# Substitutions in a 72-residue minibinder for D,D-heptose 1,7-bisphosphate phosphatase

The target was bacterial D,D-heptose 1,7-bisphosphate phosphatase, and the sequence used may be one domain of it.

Target sequence: MKTIVLDRDGVINQDSDDYIKSAEEFVPIAGSIEAIAKLSAAGFRVFIATNQSGLARKYFDEDILSEIHHLLCSMVEQLGGTIDGIFYCPHHPDDNCNCRKPRIGLLEQIESEFACELAGSYFVGDSLNDIQVAEAFGCKPILVRTGKGTLTESVLESNGVADVRVYENLSSAIADILEV

Starting binder sequence: MKELDLEGFKLLEIKTVERSSDPDESKPIRYIMKVPFKDDGEIVETLARIDVYSDGTAYVKVPGHEKAKIEL

Computed backbone of the complex, before any changes:
Amino acid sequence: MKTIVLDRDGVINQDSDDYIKSAEEFVPIAGSIEAIAKLSAAGFRVFIATNQSGLARKYFDEDILSEIHHLLCSMVEQLGGTIDGIFYCPHHPDDNCNCRKPRIGLLEQIESEFACELAGSYFVGDSLNDIQVAEAFGCKPILVRTGKGTLTESVLESNGVADVRVYENLSSAIADILEV
Amino acid sequence: MKELDLEGFKLLEIKTVERSSDPDESKPIRYIMKVPFKDDGEIVETLARIDVYSDGTAYVKVPGHEKAKIEL
Repeated sequence: MKTIVLDRDGVINQDSDDYIKSAEEFVPIAGSIEAIAKLSAAGFRVFIATNQSGLARKYFDEDILSEIHHLLCSMVEQLGGTIDGIFYCPHHPDDNCNCRKPRIGLLEQIESEFACELAGSYFVGDSLNDIQVAEAFGCKPILVRTGKGTLTESVLESNGVADVRVYENLSSAIADILEV
Repeated sequence: MKELDLEGFKLLEIKTVERSSDPDESKPIRYIMKVPFKDDGEIVETLARIDVYSDGTAYVKVPGHEKAKIEL
């Protein structure tokens, strides 16, 4: 079974420096919902791995986060697709946990829950944390320029990193992956 | 907020597993599932959140309805 891992903020939905704290603040990036549905139709298991420090900061609770994820899943379902799993780190950056990207705990949790191997799968992100966790786990990192992606691209160039595919958005990345 | 009519309720399929990386046994394990239920005499399907607690109790939440206890 083919697998793909997506970051949420800045890839699927518009990012916010003030956090996404309610369903009303969750705004899909144009084409992202359709791209997820296309992945599902092509036989991919689709996973989301997201850092959600707003939980530790008390800006929202897990019921609110679940409402956001229900909305996201409903949008994908309306197009006939499915997100197989949403895995999130609830910790503050200062908690020194093993799951906040770029640490690999979220990817380990996906492998355990779904009895799958993520090495060799694409990992689509907009931040340096996404590129780093993908490389650390043996995934194939893809950078999108939405969210923080343009800044991340500049950082990768400054560090001499040349082997990361870059696309304007999730829609264009997925179209290339699916050769459409 | 409407009360759910659970007569004829059943779980069709798990669509999405939602997981925290910091599991706490006092918190439920959450699923998003396609479920049928009776709404004003008609059977409809929608995505619902299913919360399953460690003591085996479970609840369904359908948007626009009150959360209801279910048997799994």

Every structure and every binding outcome below was computed, not measured, and any of them may be mistaken.

## V52T

The first round replaced V52, on the binder's third strand, with threonine. The valine had no steady contact with the target, so the substitution exchanged a greasy side chain for a polar one of similar size away from the interface.

The variant was predicted to bind about as well as the starting design, which remained the baseline. T52 made no steady target contact either. In the model, binder K15 lost its salt bridge with target E77 and its hydrogen bond to T82, and T16 no longer touched G85. Those shifts came with no predicted cost, a reminder that small contact changes do not always matter.

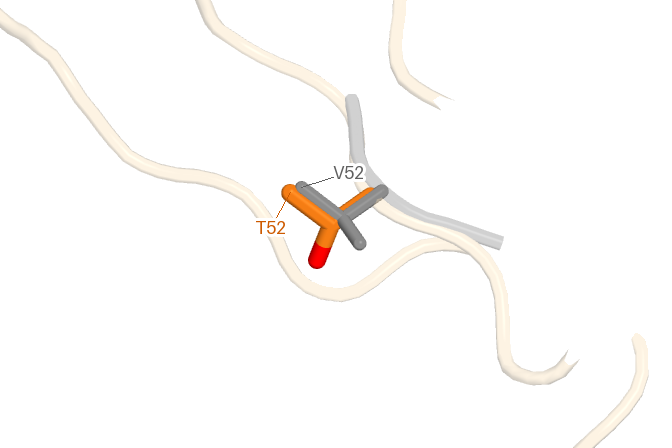
Close-up of V52T, with the old side chain in gray and the new one in orange; no target residue, which would be blue, is close enough to be drawn. Throughout, dashed lines are the polar contacts of just the one model drawn; the text follows the consensus of the predictions, so the two can differ.

## R19Y/S21E

Two neighboring positions changed together. R19, on the first strand, paired backbone to backbone with target I86 and Y88, lay against F87 and formed a salt bridge with E113. S21, in the loop that follows, paired with Y88 through its backbone, hydrogen-bonded to the Y88 backbone through its side chain, and touched C99.

The double variant was a far poorer predicted binder, and the baseline stood. Its modelled complex was too uncertain for new contacts to be read. Tyrosine cannot replace arginine's charge opposite E113, which may have contributed, but the round does not separate the two substitutions.

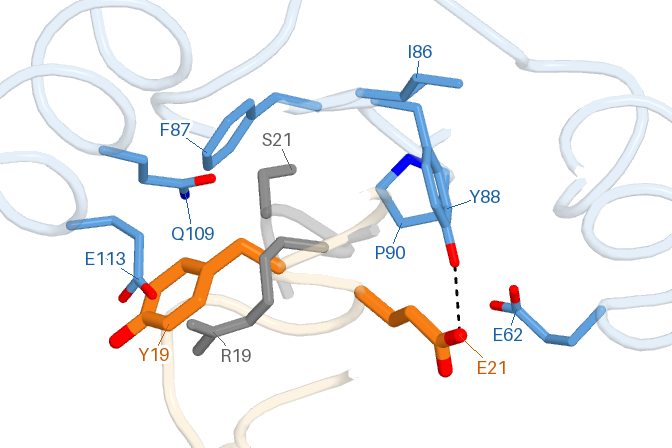
Close-up of R19Y/S21E with target residues E62, I86, F87, Y88, P90, Q109 and E113.

## T16R/R30Y

T16, on the first strand, sat against target C73, G85 and I86, and its side chain hydrogen-bonded to the backbone of I83. R30, on the second strand, hydrogen-bonded to the backbone of E62, formed a salt bridge with D63 and rested against S66. This round made the first residue large and charged and the second aromatic and uncharged.

Affinity was expected to fall greatly, so neither substitution was kept. No dependable arrangement emerged at either position. The pair put bulk where a small residue had been and removed a charge facing D63; either change could be responsible, or both.

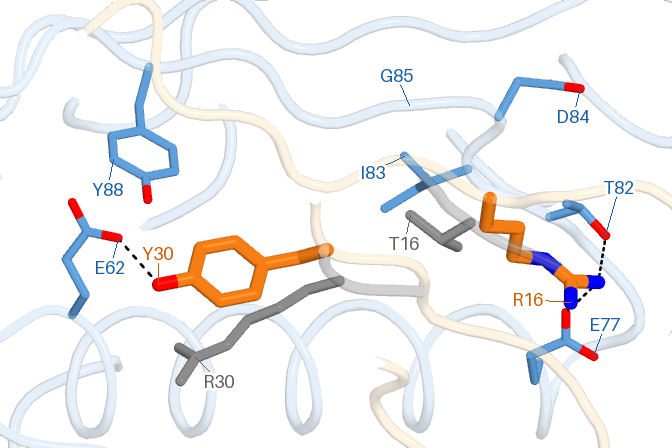
Close-up of T16R/R30Y with target residues E62, E77, T82, I83, D84, G85 and Y88.

## T16I

Here T16 changed alone, to isoleucine. The baseline threonine combined contacts with C73, G85 and I86 with its side-chain hydrogen bond to the I83 backbone.

The result was again a much poorer predicted binder, and threonine stayed in the baseline. I16 kept only its contact with C73. Nearby, K15 lost its interactions with E77 and T82, while I32 gained a contact with H69. Isoleucine is close to threonine in shape but has no hydroxyl, so the lost hydrogen bond to I83 is a likely part of the cost.

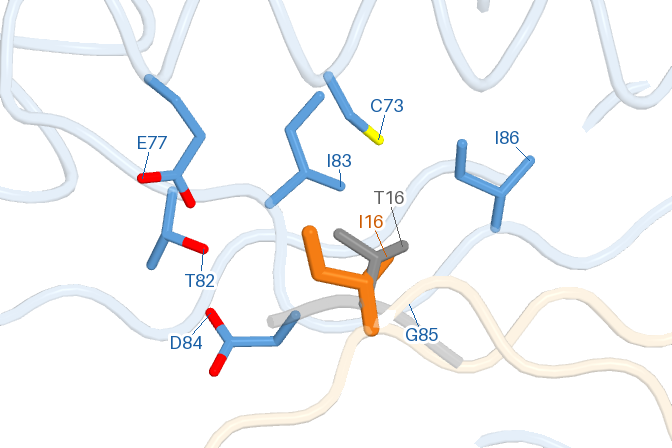
Close-up of T16I with target residues C73, E77, T82, I83, D84, G85 and I86.

## V17F

V17, on the first strand, paired through its backbone with target D84 and I86, while its side chain lay against E113 and F114. Phenylalanine offered a much larger hydrophobic surface at the same point.

This was a poorer predicted binder, and the baseline did not change. F17 preserved the backbone pairing and the contacts with E113 and F114, and even added one with F87. However, K15 lost its hydrogen bond and packing with T82. The larger ring may have crowded its surroundings, so that extra contact did not mean better predicted binding.

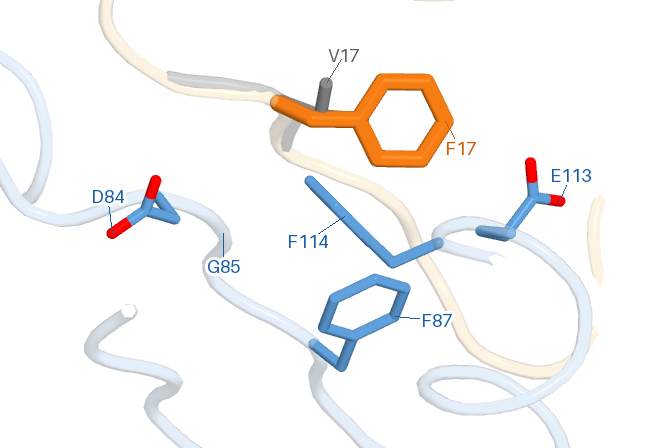
Close-up of V17F with target residues D84, G85, F87, E113 and F114.

## R30F

R30 was then changed by itself, to phenylalanine. In the baseline this arginine held the E62 backbone by a hydrogen bond, D63 by a salt bridge and S66 by packing.

The substitution was expected to reduce affinity sharply and was not carried forward. The model gave no trustworthy placement for F30. A plausible reason is charge: phenylalanine is bulky but cannot form a salt bridge with D63.

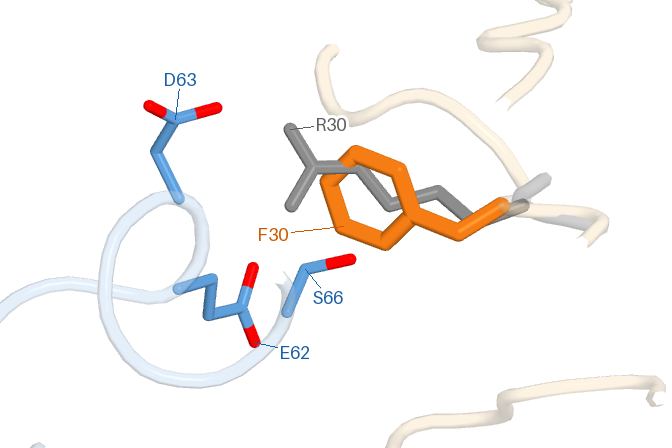
Close-up of R30F with target residues E62, D63 and S66.

## R19L

This round tested R19 alone, with leucine. The arginine's backbone paired with I86 and Y88, and its side chain combined contact with F87 and a salt bridge to E113.

R19L was a far poorer predicted binder, leaving the baseline as it was. Its own contacts could not be read reliably. Leucine might still offer F87 a hydrophobic partner, but it has no charge for E113, which is the likeliest loss.

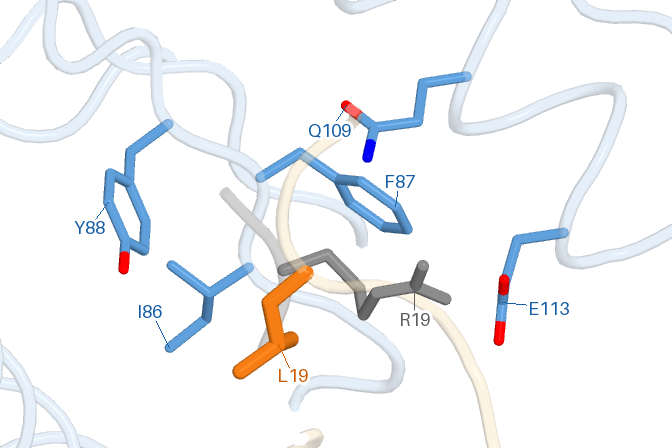
Close-up of R19L, laid onto the earlier design's pose, with target residues I86, F87, Y88, Q109 and E113.

## R49P

R49, on the third strand, formed a salt bridge with target D63. Proline took its place, removing the charge and most of the side chain's reach.

The change made for a poorer predicted binder, so arginine was retained. P49 only grazed H70, and binder P63 lost its own contact with that histidine. R30 gained a hydrogen bond to S66, evidently without making up the difference. The missing charge opposite D63 is the simplest explanation.

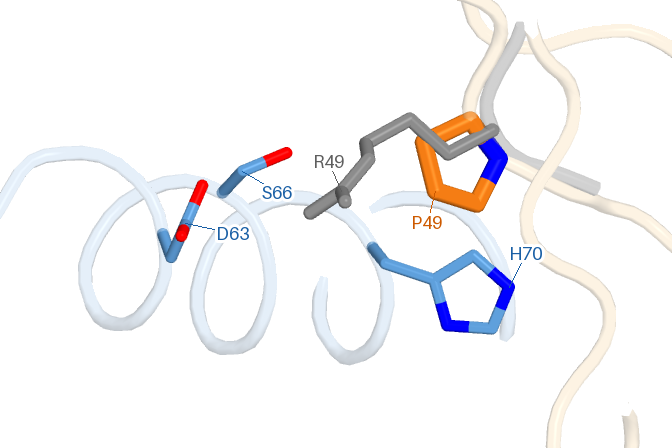
Close-up of R49P with target residues D63, S66 and H70.

## I32V

I32, on the second strand, nestled against target H70 and C73. Valine is also hydrophobic and branched, but slightly smaller.

Predicted binding was poorer, and isoleucine stayed. V32 still reached both H70 and C73, though K15 lost its packing against T82 and T16 its contact with G85. The listed contacts explain little here; perhaps the smaller side chain filled the space less fully.

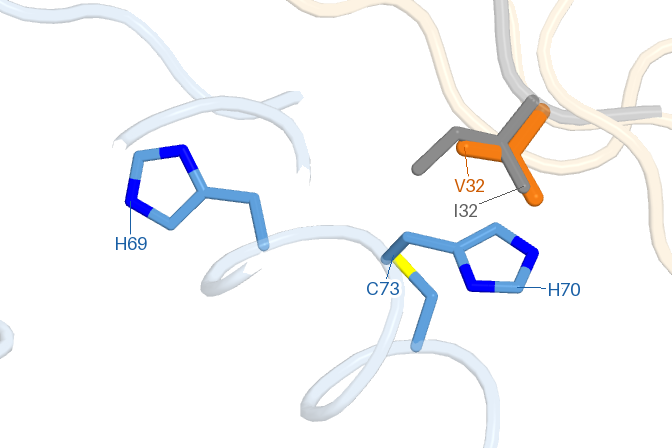
Close-up of I32V with target residues H69, H70 and C73.

## K15S

K15, on the first strand, made a salt bridge with target E77 and both hydrogen-bonded to and packed against T82. Serine kept some polarity but gave up the length and the positive charge.

With serine the design was a poorer predicted binder, and the baseline kept its lysine. S15 made only marginal contact with T82, I83 and D84, although I32 picked up a contact with H69. Serine is too short and uncharged to replace the interaction with E77, which probably accounts for some of the loss.

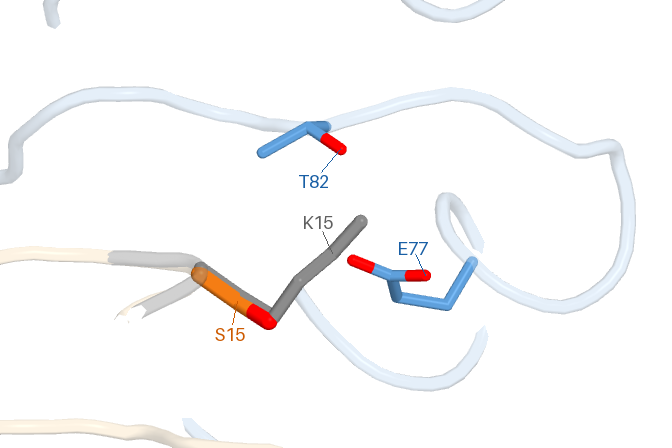
Close-up of K15S with target residues E77 and T82.

## L47Y

L47, on the third strand, packed against target C73, S74 and E77, and its backbone hydrogen-bonded to H70. Tyrosine brought a larger, aromatic side chain with a polar hydroxyl.

Affinity was expected to drop severely, and the baseline was unchanged. The modelled interface was not dependable enough to show what Y47 touched. One likely difficulty is size, since tyrosine needs more room than leucine.

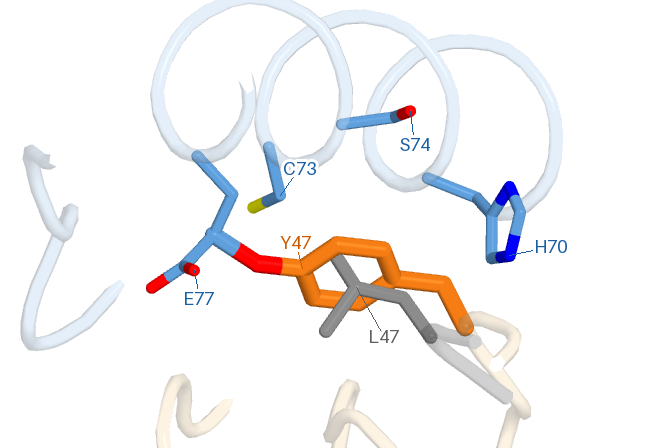
Close-up of L47Y with target residues H70, C73, S74 and E77.

## I29R

I29, on the second strand, had no steady contact with the target. The substitution put a long, positively charged arginine in its place.

This variant was a better predicted binder and became the new baseline. R29 formed a salt bridge with target E113, the same acidic residue that R19 engages, while K15 lost its packing against T82. The new pairing of opposite charges is the likely source of the gain.

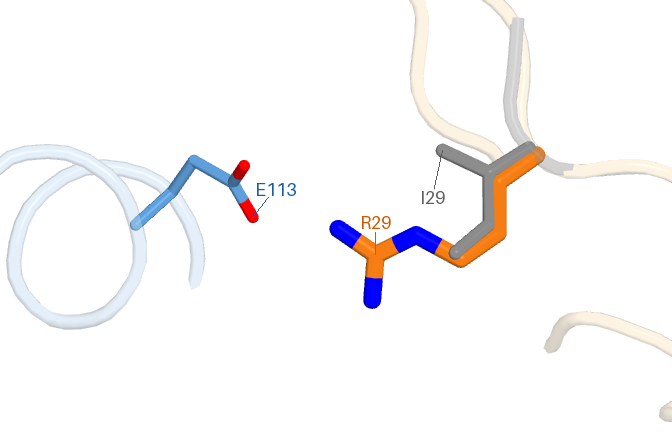
Close-up of I29R with target residue E113.

## R29P

The next round returned to position 29 and replaced the arginine, with its salt bridge to E113, by proline.

The outcome was a poorer predicted binder than the baseline, so R29 was kept. P29 had no steady target contact. As proline is uncharged, the loss fits the view that the charge facing E113 was useful.

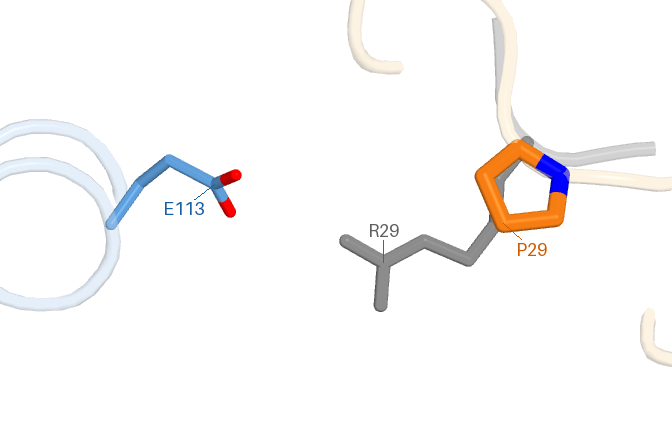
Close-up of R29P with target residue E113.

## R19T/L47A

Two first-shell residues were shortened together. R19 supplied backbone pairing with I86 and Y88, contact with F87 and a salt bridge to E113; L47 packed against C73, S74 and E77 and hydrogen-bonded to H70 through its backbone.

The pair was a far poorer predicted binder, and neither substitution was carried forward. No reliable contacts could be assigned to T19 or A47. Threonine lacks the charge and alanine most of the hydrophobic surface, but their separate shares of the loss are unknown.

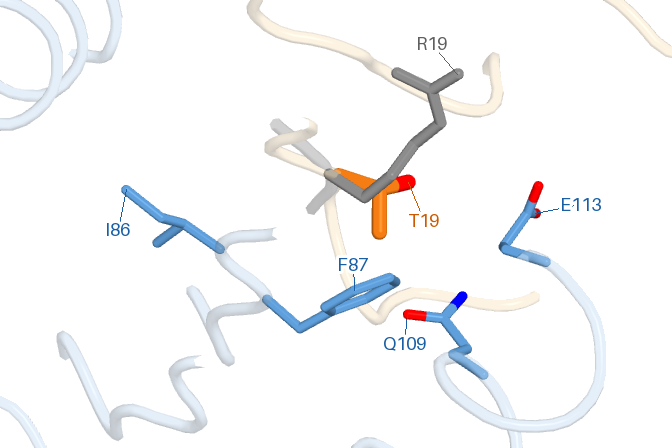
Close-up of R19T, from the R19T/L47A round, with target residues I86, F87, Q109 and E113.

## E18K

E18, on the first strand, hydrogen-bonded to target S66 and H69 and packed against both. Lysine reversed its charge.

E18K was expected to reduce affinity greatly, and glutamate remained in the baseline. The complex was not modelled with enough certainty to place K18. Histidine can carry a positive charge, so a positive side chain may be a poor neighbor for H69 where a negative one was suitable.

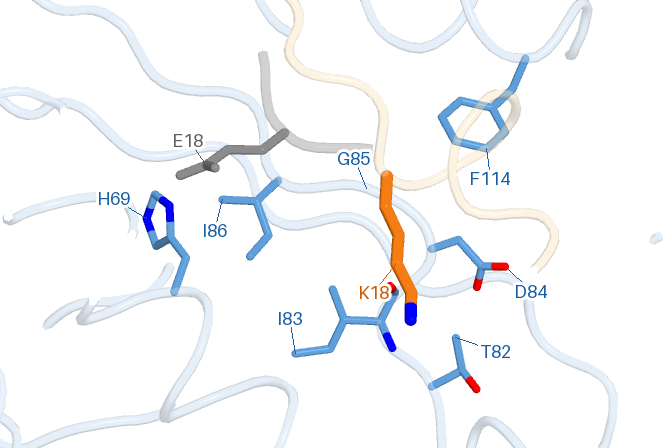
Close-up of E18K, laid onto the earlier design's pose, with target residues H69, T82, I83, D84, G85, I86 and F114.

## R30Q

Position 30 was tested again, now with glutamine. In the current baseline, R30 hydrogen-bonded to the E62 backbone and formed a salt bridge with D63.

Glutamine gave a poorer predicted binder, and R30 was kept. Q30 came only marginally close to S66 and Y88, while R49 gained packing against S66. Glutamine is polar but neutral, so it could not restore the charge pairing with D63.

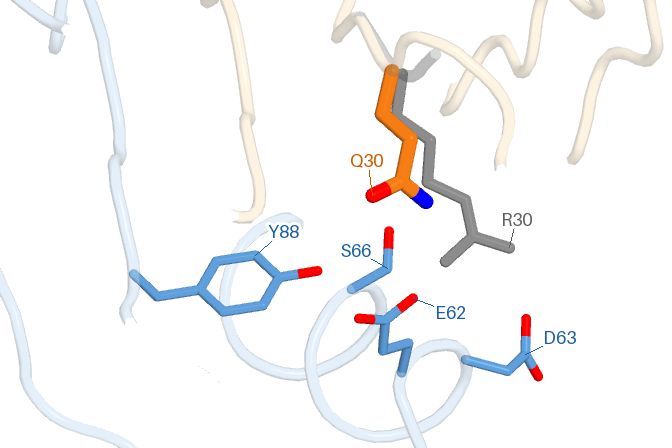
Close-up of R30Q with target residues E62, D63, S66 and Y88.

## S20M

S20, on the first strand, touched target Y88 and hydrogen-bonded to Q109 through its backbone. Methionine added a long, flexible, hydrophobic side chain.

The design was a better predicted binder, and S20M joined I29R in the new baseline. M20 kept the Q109 hydrogen bond and the Y88 contact and also reached E62 and P90. K15 regained its packing against T82, while S21 lost its side-chain hydrogen bond to the Y88 backbone. The added hydrophobic surface against Y88 and P90 probably helped.

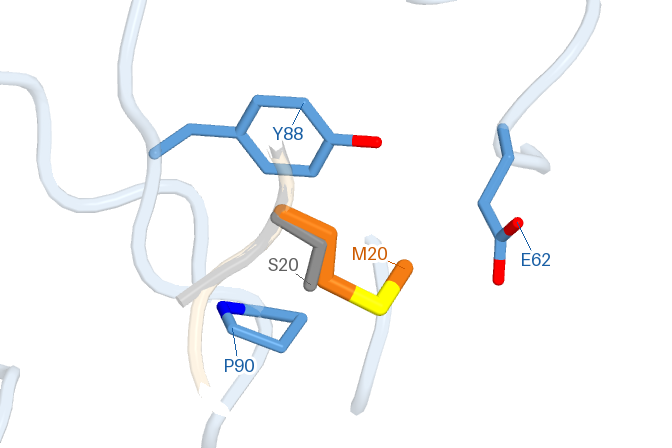
Close-up of S20M with target residues E62, Y88 and P90.

## M20S/P36S

This round restored serine at position 20, where methionine touched E62, Y88 and P90, and changed P36, on the second strand, to serine. P36 had no steady target contact.

Together they gave a better predicted binder, and both entered the baseline. S20 kept Y88 and the Q109 hydrogen bond, and S21 regained its bond to the Y88 backbone; L47 lost contact with S74, and R49 its salt bridge with D63. Restoring S20 alone would recreate the earlier I29R design, which ranked below the S20M baseline, so P36S appears to be the helpful part. S36 touched nothing steadily, so the contacts do not explain how.

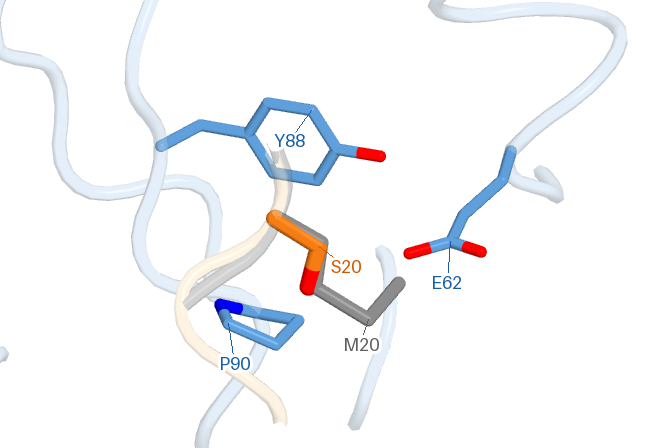
Close-up of M20S, from the M20S/P36S round, with target residues E62, Y88 and P90.

## The final design

The M20S/P36S design was the best overall. It differed from the starting design by I29R and P36S and was a far better predicted binder, with a confidently modelled interface.

Final binder sequence: MKELDLEGFKLLEIKTVERSSDPDESKPRRYIMKVSFKDDGEIVETLARIDVYSDGTAYVKVPGHEKAKIEL

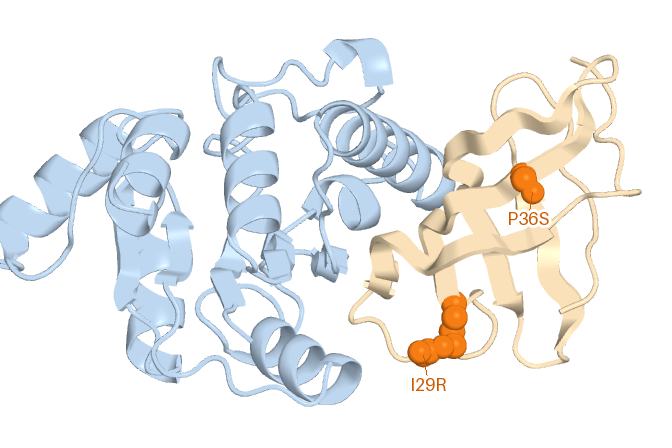
The whole final complex, with the target in pale blue, the binder in pale orange and the side chains that differ from the start as orange spheres.

## What this target wants from a binder

The predictions favor a first strand that pairs with the target's D84, I86 and Y88 and carries specific side chains. Position 16 needs a small residue with a hydroxyl: T16 bonds to the I83 backbone, and isoleucine alone was costly. At position 17, valine was preferred to phenylalanine. Position 18 favors a negative charge near S66 and H69, and position 15 a long, positive side chain near E77 and T82.

Positive charge also suits the acidic residues E113 and D63. R19 and R29 both face E113; leucine at 19 and proline at 29 each lowered predicted binding. R30 serves D63 and the E62 backbone, and neither phenylalanine nor glutamine replaced it. R49 was preferred to proline, although in the final model it hydrogen-bonds to the D63 backbone instead of forming a salt bridge.

Around H70 and C73, the predictions favor fitted hydrophobic side chains: isoleucine over valine at 32, and leucine over tyrosine at 47. Alanine at 47 was tried only alongside R19T, so its own effect is unresolved, as is that of S21E.

Position 20 is more tolerant. Methionine helped in the I29R background, yet the best design has serine there, and methionine together with P36S was not tried. P36S shows that a position without direct contact can still matter, for reasons the model leaves open.

The main things to avoid are losing positive charge opposite E113 or D63, reversing the charge at position 18, and assuming that a larger side chain or an extra contact will improve binding.